# Shaping a nanobody interface on Tail protein

This site on Tail protein poses a mixed chemical problem. A helix bearing polar, aromatic and acidic side chains runs into a loop of mostly small, nonpolar residues, so a binder must cover greasy surface while satisfying polar groups that would otherwise face water.

Target sequence: MPITSTAEARNIMNNMAYEGIVAGAIQFVGDEKLTVPEGNIDWCRVQITHVVGNQETLANFNGVRRYNRTGTIIVQCFAPLSDRGFSRAEALAEQAVKVYEGKAGAGGIWFRNVRSVEVGAADGWHQFNAIAEFDYSIKR

Starting nanobody (VHH): QVQLQESGGGLVQAGGSLRLSCAASGSILYKFYMTWYRQAPGKQREWVATMNIRGKQAYASSVEGRFTLSRDNAKNTVYLQMNSLKPEDTAVYYCNLNEGGEYYWGQGTQVTVSS

Folding the sequences together gives this model.
Amino acid sequence: MPITSTAEARNIMNNMAYEGIVAGAIQFVGDEKLTVPEGNIDWCRVQITHVVGNQETLANFNGVRRYNRTGTIIVQCFAPLSDRGFSRAEALAEQAVKVYEGKAGAGGIWFRNVRSVEVGAADGWHQFNAIAEFDYSIKR
Amino acid sequence: QVQLQESGGGLVQAGGSLRLSCAASGSILYKFYMTWYRQAPGKQREWVATMNIRGKQAYASSVEGRFTLSRDNAKNTVYLQMNSLKPEDTAVYYCNLNEGGEYYWGQGTQVTVSS
């Protein structure tokens, strides 16, 4: 089914992470204020950022036009500094890479340049990011 | 309106085993992240294990290799099999459902591991 809004695309991509990643907690950047989880926990935060959209076609086909949307999805993956936290954060980011690499989301969302990036350790956490660039079309 | 009922706690000798159950009503269990936490007196709540909606499992490093999650969808129940128990595992164990940052909790079940 075609995508009709950026909110719908966001939900599709968030649901892919929700289904494909297992961690102590998974947070989705949006309207709710985010908090750092308490305790000794492996966790993720999913952030989706759209860039400026453009019209993909000029043709008005039956009153419907296609608009291209692109952006980046980042899954920040955290584990505590102790108990092999570096390896656990890295493994969590690899789970997130596997969610998007070589996959298509519902409505024809495509992912490219899917990769894991070491961020380092700060504030009590080892961190890796899974990063993917996405694109899809909206019919309006 | 989701209700959770934990059971299976008790007193056990170090090296022994227990199986905790978390039965859900009011919603289908596999639509949520299903998490076990534990809390010992005077300590912060500690993550133990999670099963995601696809049945993938993650464990805290302190319990990995000793604890195992499983799920019975027909009974709408998740189990935590705890083997090779240590005195450090003594805590109240809580079952939790998480959906989009919203948490639903059970009342907890006490596990006591004596040396």

Numbering is sequential along each chain and follows no antibody scheme. All structures and binding outcomes here are computational estimates, with no measurement behind them. Each step makes several replacements in the reference, the best binder so far, so explanations involving any single replacement are inferences.

## 1. Positions 99, 100 and 101

The set p.Glu99Asn/p.Gly100Arg/p.Gly101Asp is expected to enhance affinity and becomes the reference. Previously, none of these CDR3 residues holds a steady contact. Arg100 now hydrogen-bonds to target Asn11, lies against Phe28 and forms a salt bridge with Asp31, which probably explains the gain. Binder Asn99 only grazes target Tyr18, and the new Asp101 stays free.

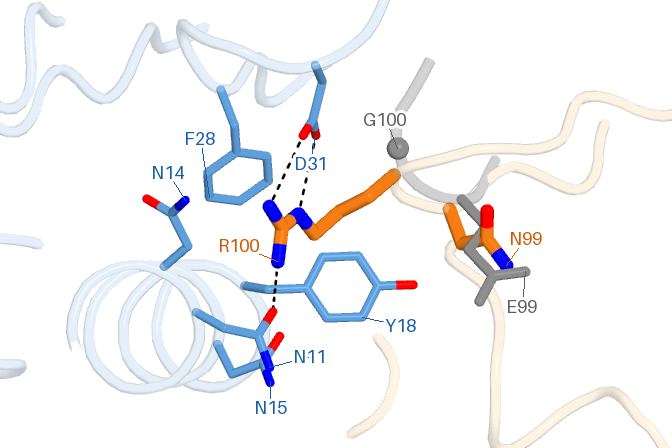
Replacements p.Gly100Arg/p.Glu99Asn, with old side chains gray, new ones orange, and target residues including Asn11, Phe28 and Asp31 blue. Here and below, any dashes link polar atoms that lie close in one sampled model; the text follows the consensus of the predictions, so the two can differ.

## 2. Positions 33, 50 and 54

With p.Tyr33Glu/p.Thr50Ile/p.Arg54Ile, expected affinity is greatly reduced, and no reliable binding arrangement emerges. In the reference, Tyr33 covers target Tyr18 and Ile26, Thr50 meets target Val22 and Ala23, and Arg54 pairs with target Glu19. Adding an acid and removing a base near that glutamate may be unfavorable.

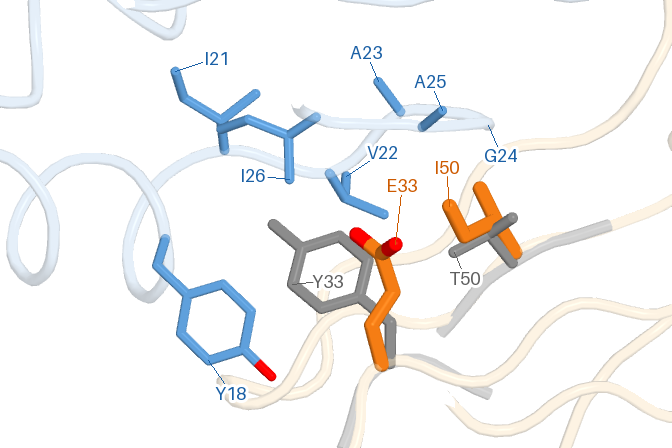
Replacements p.Tyr33Glu/p.Thr50Ile, laid onto the earlier pose beside target Tyr18, Val22 and Ile26.

## 3. Positions 54, 56 and 99

Introducing p.Arg54Leu/p.Lys56Tyr/p.Asn99Pro is expected to reduce affinity sharply. In CDR2, Leu54 still touches target Glu19 but cannot form the salt bridge, while Tyr56 meets target Val22 as lysine does. Pro99 loses a faint contact with target Tyr18 and may constrain CDR3 awkwardly.

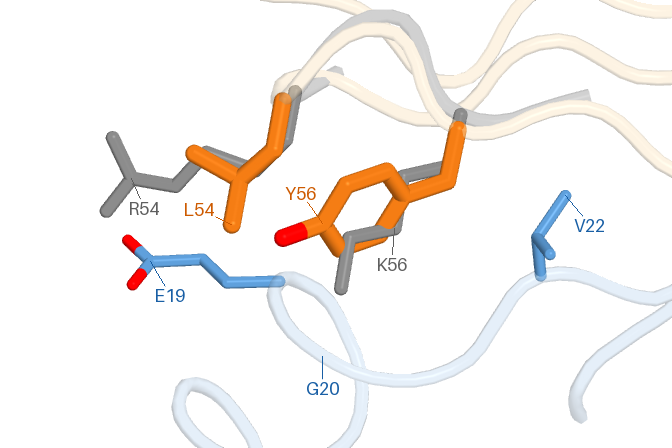
Replacements p.Lys56Tyr/p.Arg54Leu near target Glu19, Gly20 and Val22.

## 4. Positions 32, 33 and 58

After p.Phe32Leu/p.Tyr33Ile/p.Ala58Ser, expected affinity is about unchanged, and the reference stays. Ile33 in CDR1 still rests on target Tyr18 but gives up target Ile26 and tyrosine's hydrogen bonds to the target backbone. Binder Leu32 and Ser58 preserve the old contacts. Elsewhere in the binder, Arg100 loses its salt bridge while Thr50 bonds to the backbone of target Ala23, perhaps in compensation.

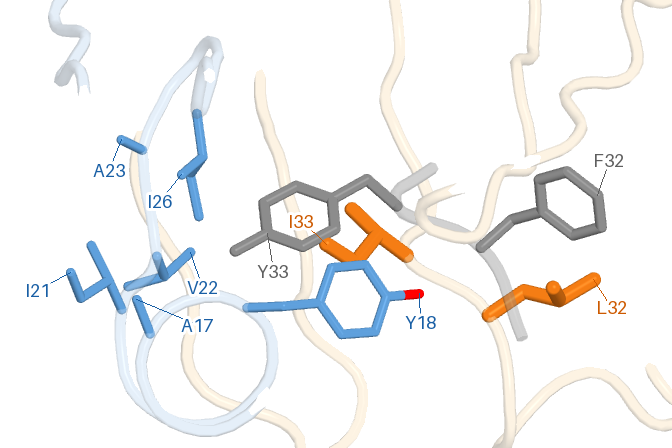
Replacements p.Tyr33Ile/p.Phe32Leu beside target Tyr18, Ile21 and Ile26.

## 5. Positions 50, 52 and 54

A large reduction in affinity is expected from p.Thr50Tyr/p.Asn52Gln/p.Arg54Tyr, and the variant cannot be placed with confidence. The reference's Asn52 hydrogen-bonds to the backbone of target Glu19 and Ile21. Glutamine's extra methylene could spoil that geometry, while binder Tyr50 may crowd the target loop and binder Tyr54 offers no positive charge.

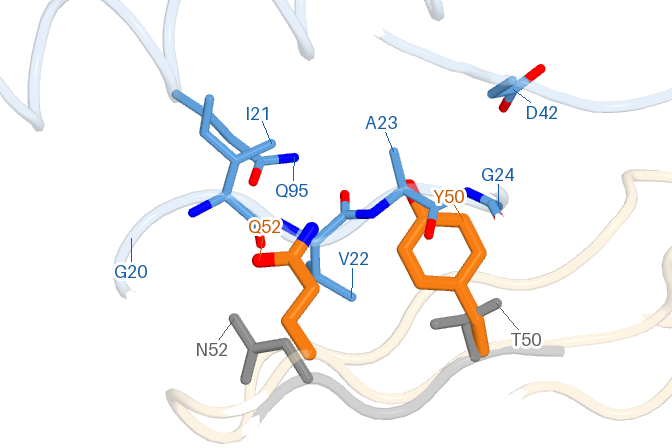
Replacements p.Asn52Gln/p.Thr50Tyr, overlaid on the earlier pose with target Ile21, Val22 and Ala23.

## 6. Positions 54, 56 and 98

Together, p.Arg54Lys/p.Lys56Leu/p.Asn98Ser are expected to enhance affinity and are carried forward. Leu56 covers target Gly20 as well as Val22, and binder Ala58 gains contact with target Ala23. Leucine plausibly suits this nonpolar loop better than lysine does. Lys54 touches target Glu19 without a salt bridge, so that bridge appears dispensable. Ser98, like the asparagine before it, only brushes target Tyr18.

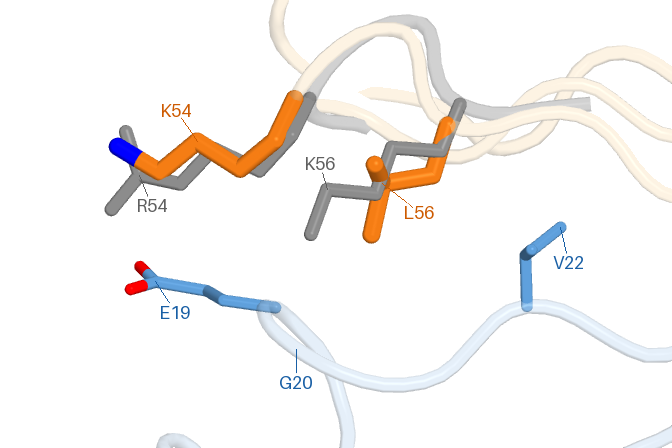
Replacements p.Lys56Leu/p.Arg54Lys with target Glu19, Gly20 and Val22.

## 7. Positions 58, 98 and 99

The combination p.Ala58Leu/p.Ser98Tyr/p.Asn99Tyr is expected to reduce affinity severely and yields no dependable complex. The reference's Ala58 sits against target Val22 and Ala23, while its Ser98 and Asn99 skim target Tyr18. Every replacement adds bulk, so crowding is a plausible cause.

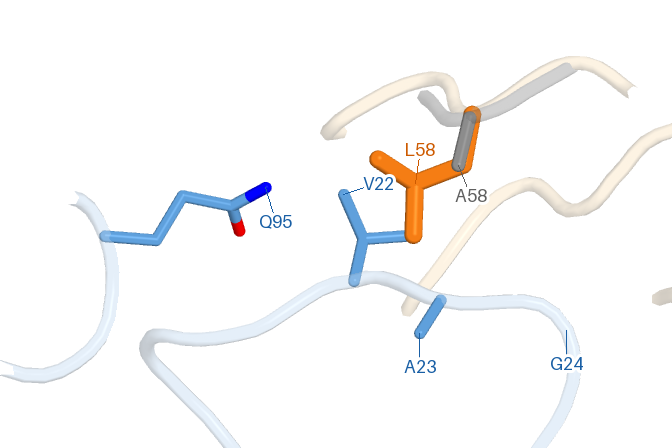
Replacement p.Ala58Leu, laid onto the earlier pose near target Val22, Ala23 and Gly24.

## 8. Positions 56, 98 and 100

Reduced affinity is expected for p.Leu56Ser/p.Ser98Asn/p.Arg100Lys. Lys100 keeps target Phe28 and bonds to Asn15, but loses Asn11, Tyr18 and Asp31. Charge alone apparently cannot stand in for arginine's broad, flat guanidinium group. Ser56 also gives up target Gly20, and a new backbone hydrogen bond from Asn98 to target Tyr18 does not make up the difference.

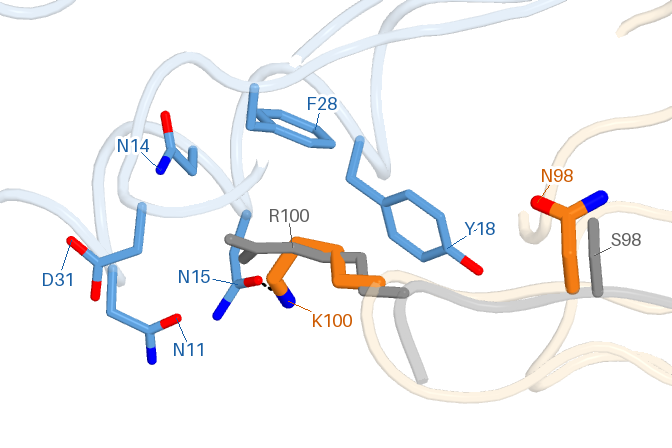
Replacements p.Arg100Lys/p.Ser98Asn among target Asn15, Tyr18, Phe28 and Asp31.

## 9. Positions 98, 100 and 103

Making p.Ser98Asp/p.Arg100Gln/p.Tyr103Phe is expected to reduce affinity greatly, leaving the binder's placement uncertain. Neutral Gln100 cannot reproduce arginine's salt bridge with target Asp31, and Asp98 adds negative charge where serine skims target Tyr18. Binder Tyr103 has no stable contact to lose.

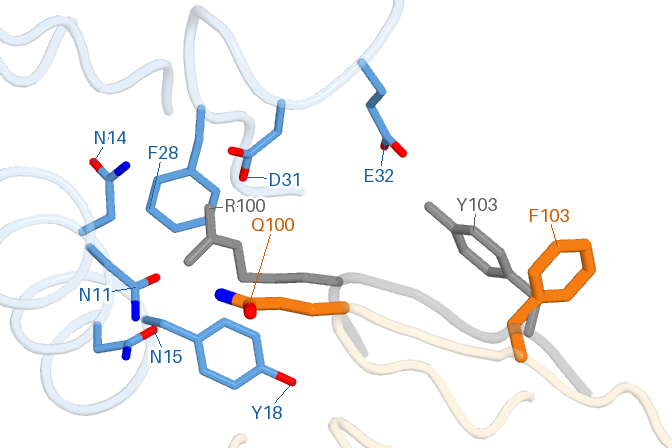
Replacements p.Arg100Gln/p.Tyr103Phe, overlaid on the earlier pose with target Asn11, Phe28 and Asp31.

## 10. Positions 33, 57 and 103

With p.Tyr33Gln/p.Gln57Ile/p.Tyr103Ser, expected affinity is enhanced, and this variant becomes the reference. Gln33 merely grazes target Tyr18, giving up tyrosine's packing and hydrogen bonds. Binder position 57 remains marginal at target Val22, and Ser103 makes no lasting contact. Contact with target Ala23 passes from binder Ala58 to framework Trp47. These contacts do not explain the gain.

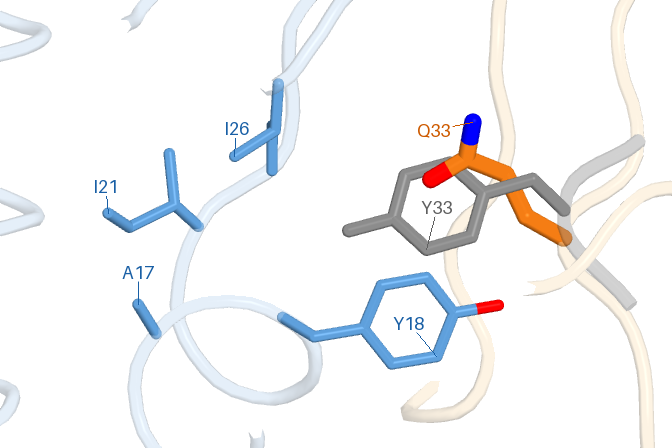
Replacement p.Tyr33Gln beside target Ala17, Tyr18, Ile21 and Ile26.

## 11. Positions 57, 58 and 100

The set p.Ile57Gly/p.Ala58Met/p.Arg100Ala is expected to reduce affinity steeply, and no trustworthy complex results. The reference's Arg100 engages target Asn11, Asn15, Tyr18, Phe28 and Asp31, a patch that a methyl group cannot span. Met58 may also be too large beside target Val22, and Gly57 may loosen CDR2.

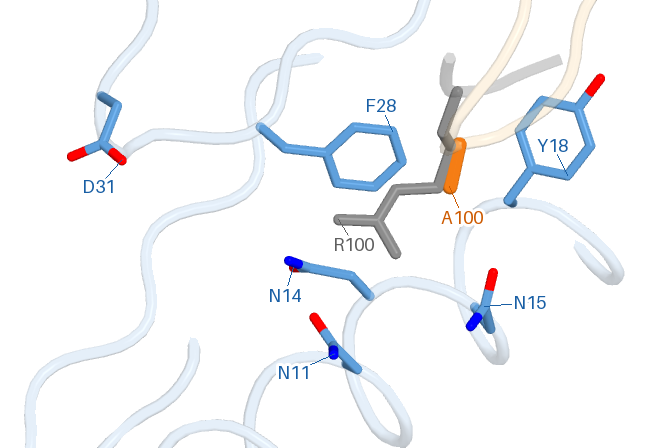
Replacement p.Arg100Ala with target Asn11, Asn15, Phe28 and Asp31.

## 12. Positions 50, 56 and 57

For p.Thr50Leu/p.Leu56Val/p.Ile57Leu, expected affinity is much reduced, with no convincing bound orientation. Binder Thr50 lies against target Val22, and this result resembles steps 2 and 5, which also enlarge it, suggesting limited room. The shorter Val56 might additionally miss target Gly20.

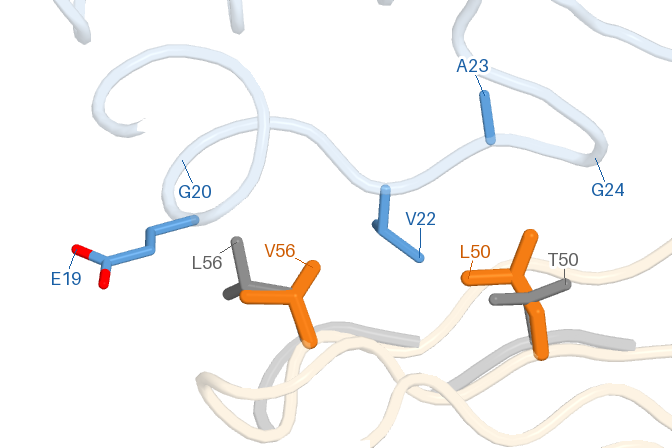
Replacements p.Thr50Leu/p.Leu56Val, laid onto the earlier pose near target Gly20, Val22 and Ala23.

## 13. Positions 56, 99 and 100

Introducing p.Leu56Tyr/p.Asn99Leu/p.Arg100Leu is expected to reduce affinity. Leu100 retains only target Tyr18, as a hydrocarbon side chain supplies neither hydrogen bonds nor charge. Tyr56 loses target Gly20, and Leu99 adds no new contact. Framework Glu64 also loses its salt bridge with target Arg84.

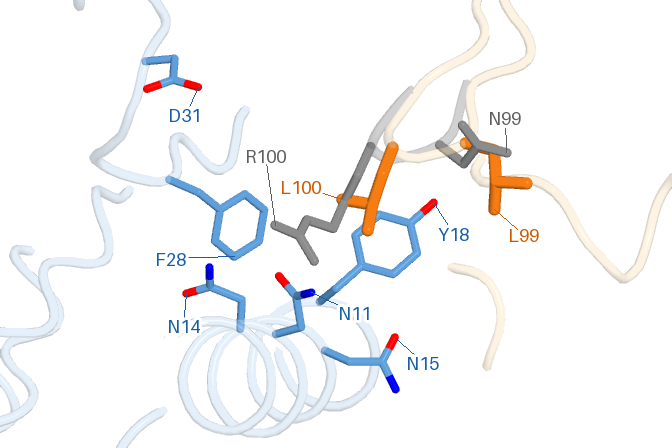
Replacements p.Arg100Leu/p.Asn99Leu near target Tyr18, Phe28 and Asp31.

## 14. Positions 56, 59 and 100

Affinity is expected to be strongly reduced by p.Leu56His/p.Tyr59Gly/p.Arg100Pro. Pro100 keeps only target Tyr18, and His56 only target Val22. Gly59 lacks the former backbone hydrogen bond to target Arg88, while framework Trp47 and Ser61 lose packing against target Ala23 and Arg88, respectively. Glycine and proline may alter loop shape, spreading the losses.

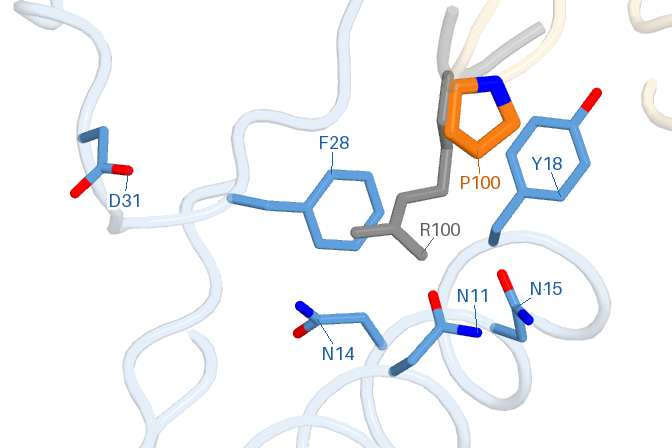
Replacement p.Arg100Pro beside target Asn15, Tyr18 and Phe28.

## 15. Positions 52, 54 and 59

The combination p.Asn52Asp/p.Lys54Arg/p.Tyr59His is expected to reduce affinity. Asp52 loses the hydrogen bonds to the backbone of target Glu19 and Ile21, probably because a carboxylate cannot donate to carbonyls. Arg54 gains bonds to the backbone of target Glu19 and Gly20, and His59 preserves the backbone bond to target Arg88. However, binder Ile53 and Leu56 release target Glu19 and Val22, respectively, and binder Ser61 loses its hydrogen bond to target Asp83.

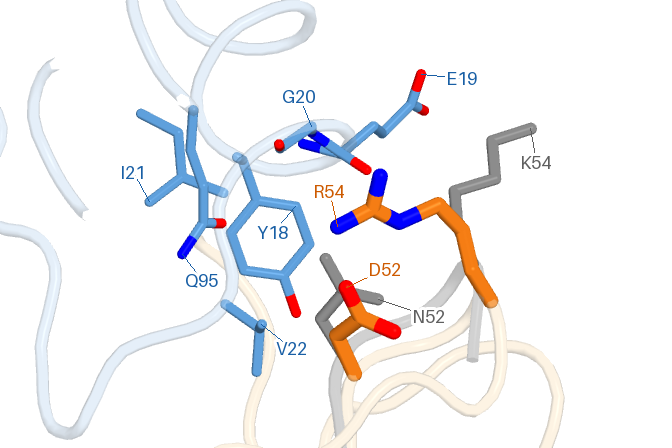
Replacements p.Asn52Asp/p.Lys54Arg with target Glu19, Gly20 and Ile21.

## The resulting design

The best design comes from step 10 and carries the replacements of steps 1, 6 and 10. Its interface is modelled with confidence, and its expected affinity is greatly enhanced over the start.

Final sequence: QVQLQESGGGLVQAGGSLRLSCAASGSILYKFQMTWYRQAPGKQREWVATMNIKGLIAYASSVEGRFTLSRDNAKNTVYLQMNSLKPEDTAVYYCNLSNRDESYWGQGTQVTVSS

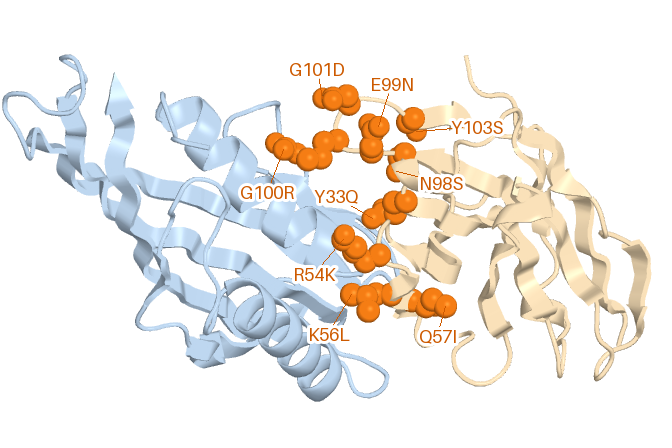
The whole final complex, with the target pale blue, the binder pale orange, and side chains that differ from the start as orange spheres.

## What this target wants from a binder

Although no replacement is tested alone, the predictions favor arginine at binder position 100, combining hydrogen bonds to target Asn11 and Asn15, packing against Tyr18 and Phe28, and charge pairing with Asp31. In CDR2, they favor Asn52 as a donor to the target backbone, Leu56 over target Gly20 and Val22, and lysine or arginine at 54 beside target Glu19.

Unvaried binder residues carry much of the rest: Ile53 and Trp47 supply packing, while Gln44, Ser61, Ser62 and Glu64 make polar contacts. Binder position 33 does not appear to need an aromatic ring.

The predictions argue against larger side chains at binder positions 50 and 58, an acid at 52, hydrophobic residues at 54, and new glycines or prolines in the contacting loops. Every variant that gives up Arg100 has lower predicted affinity, even the one with lysine.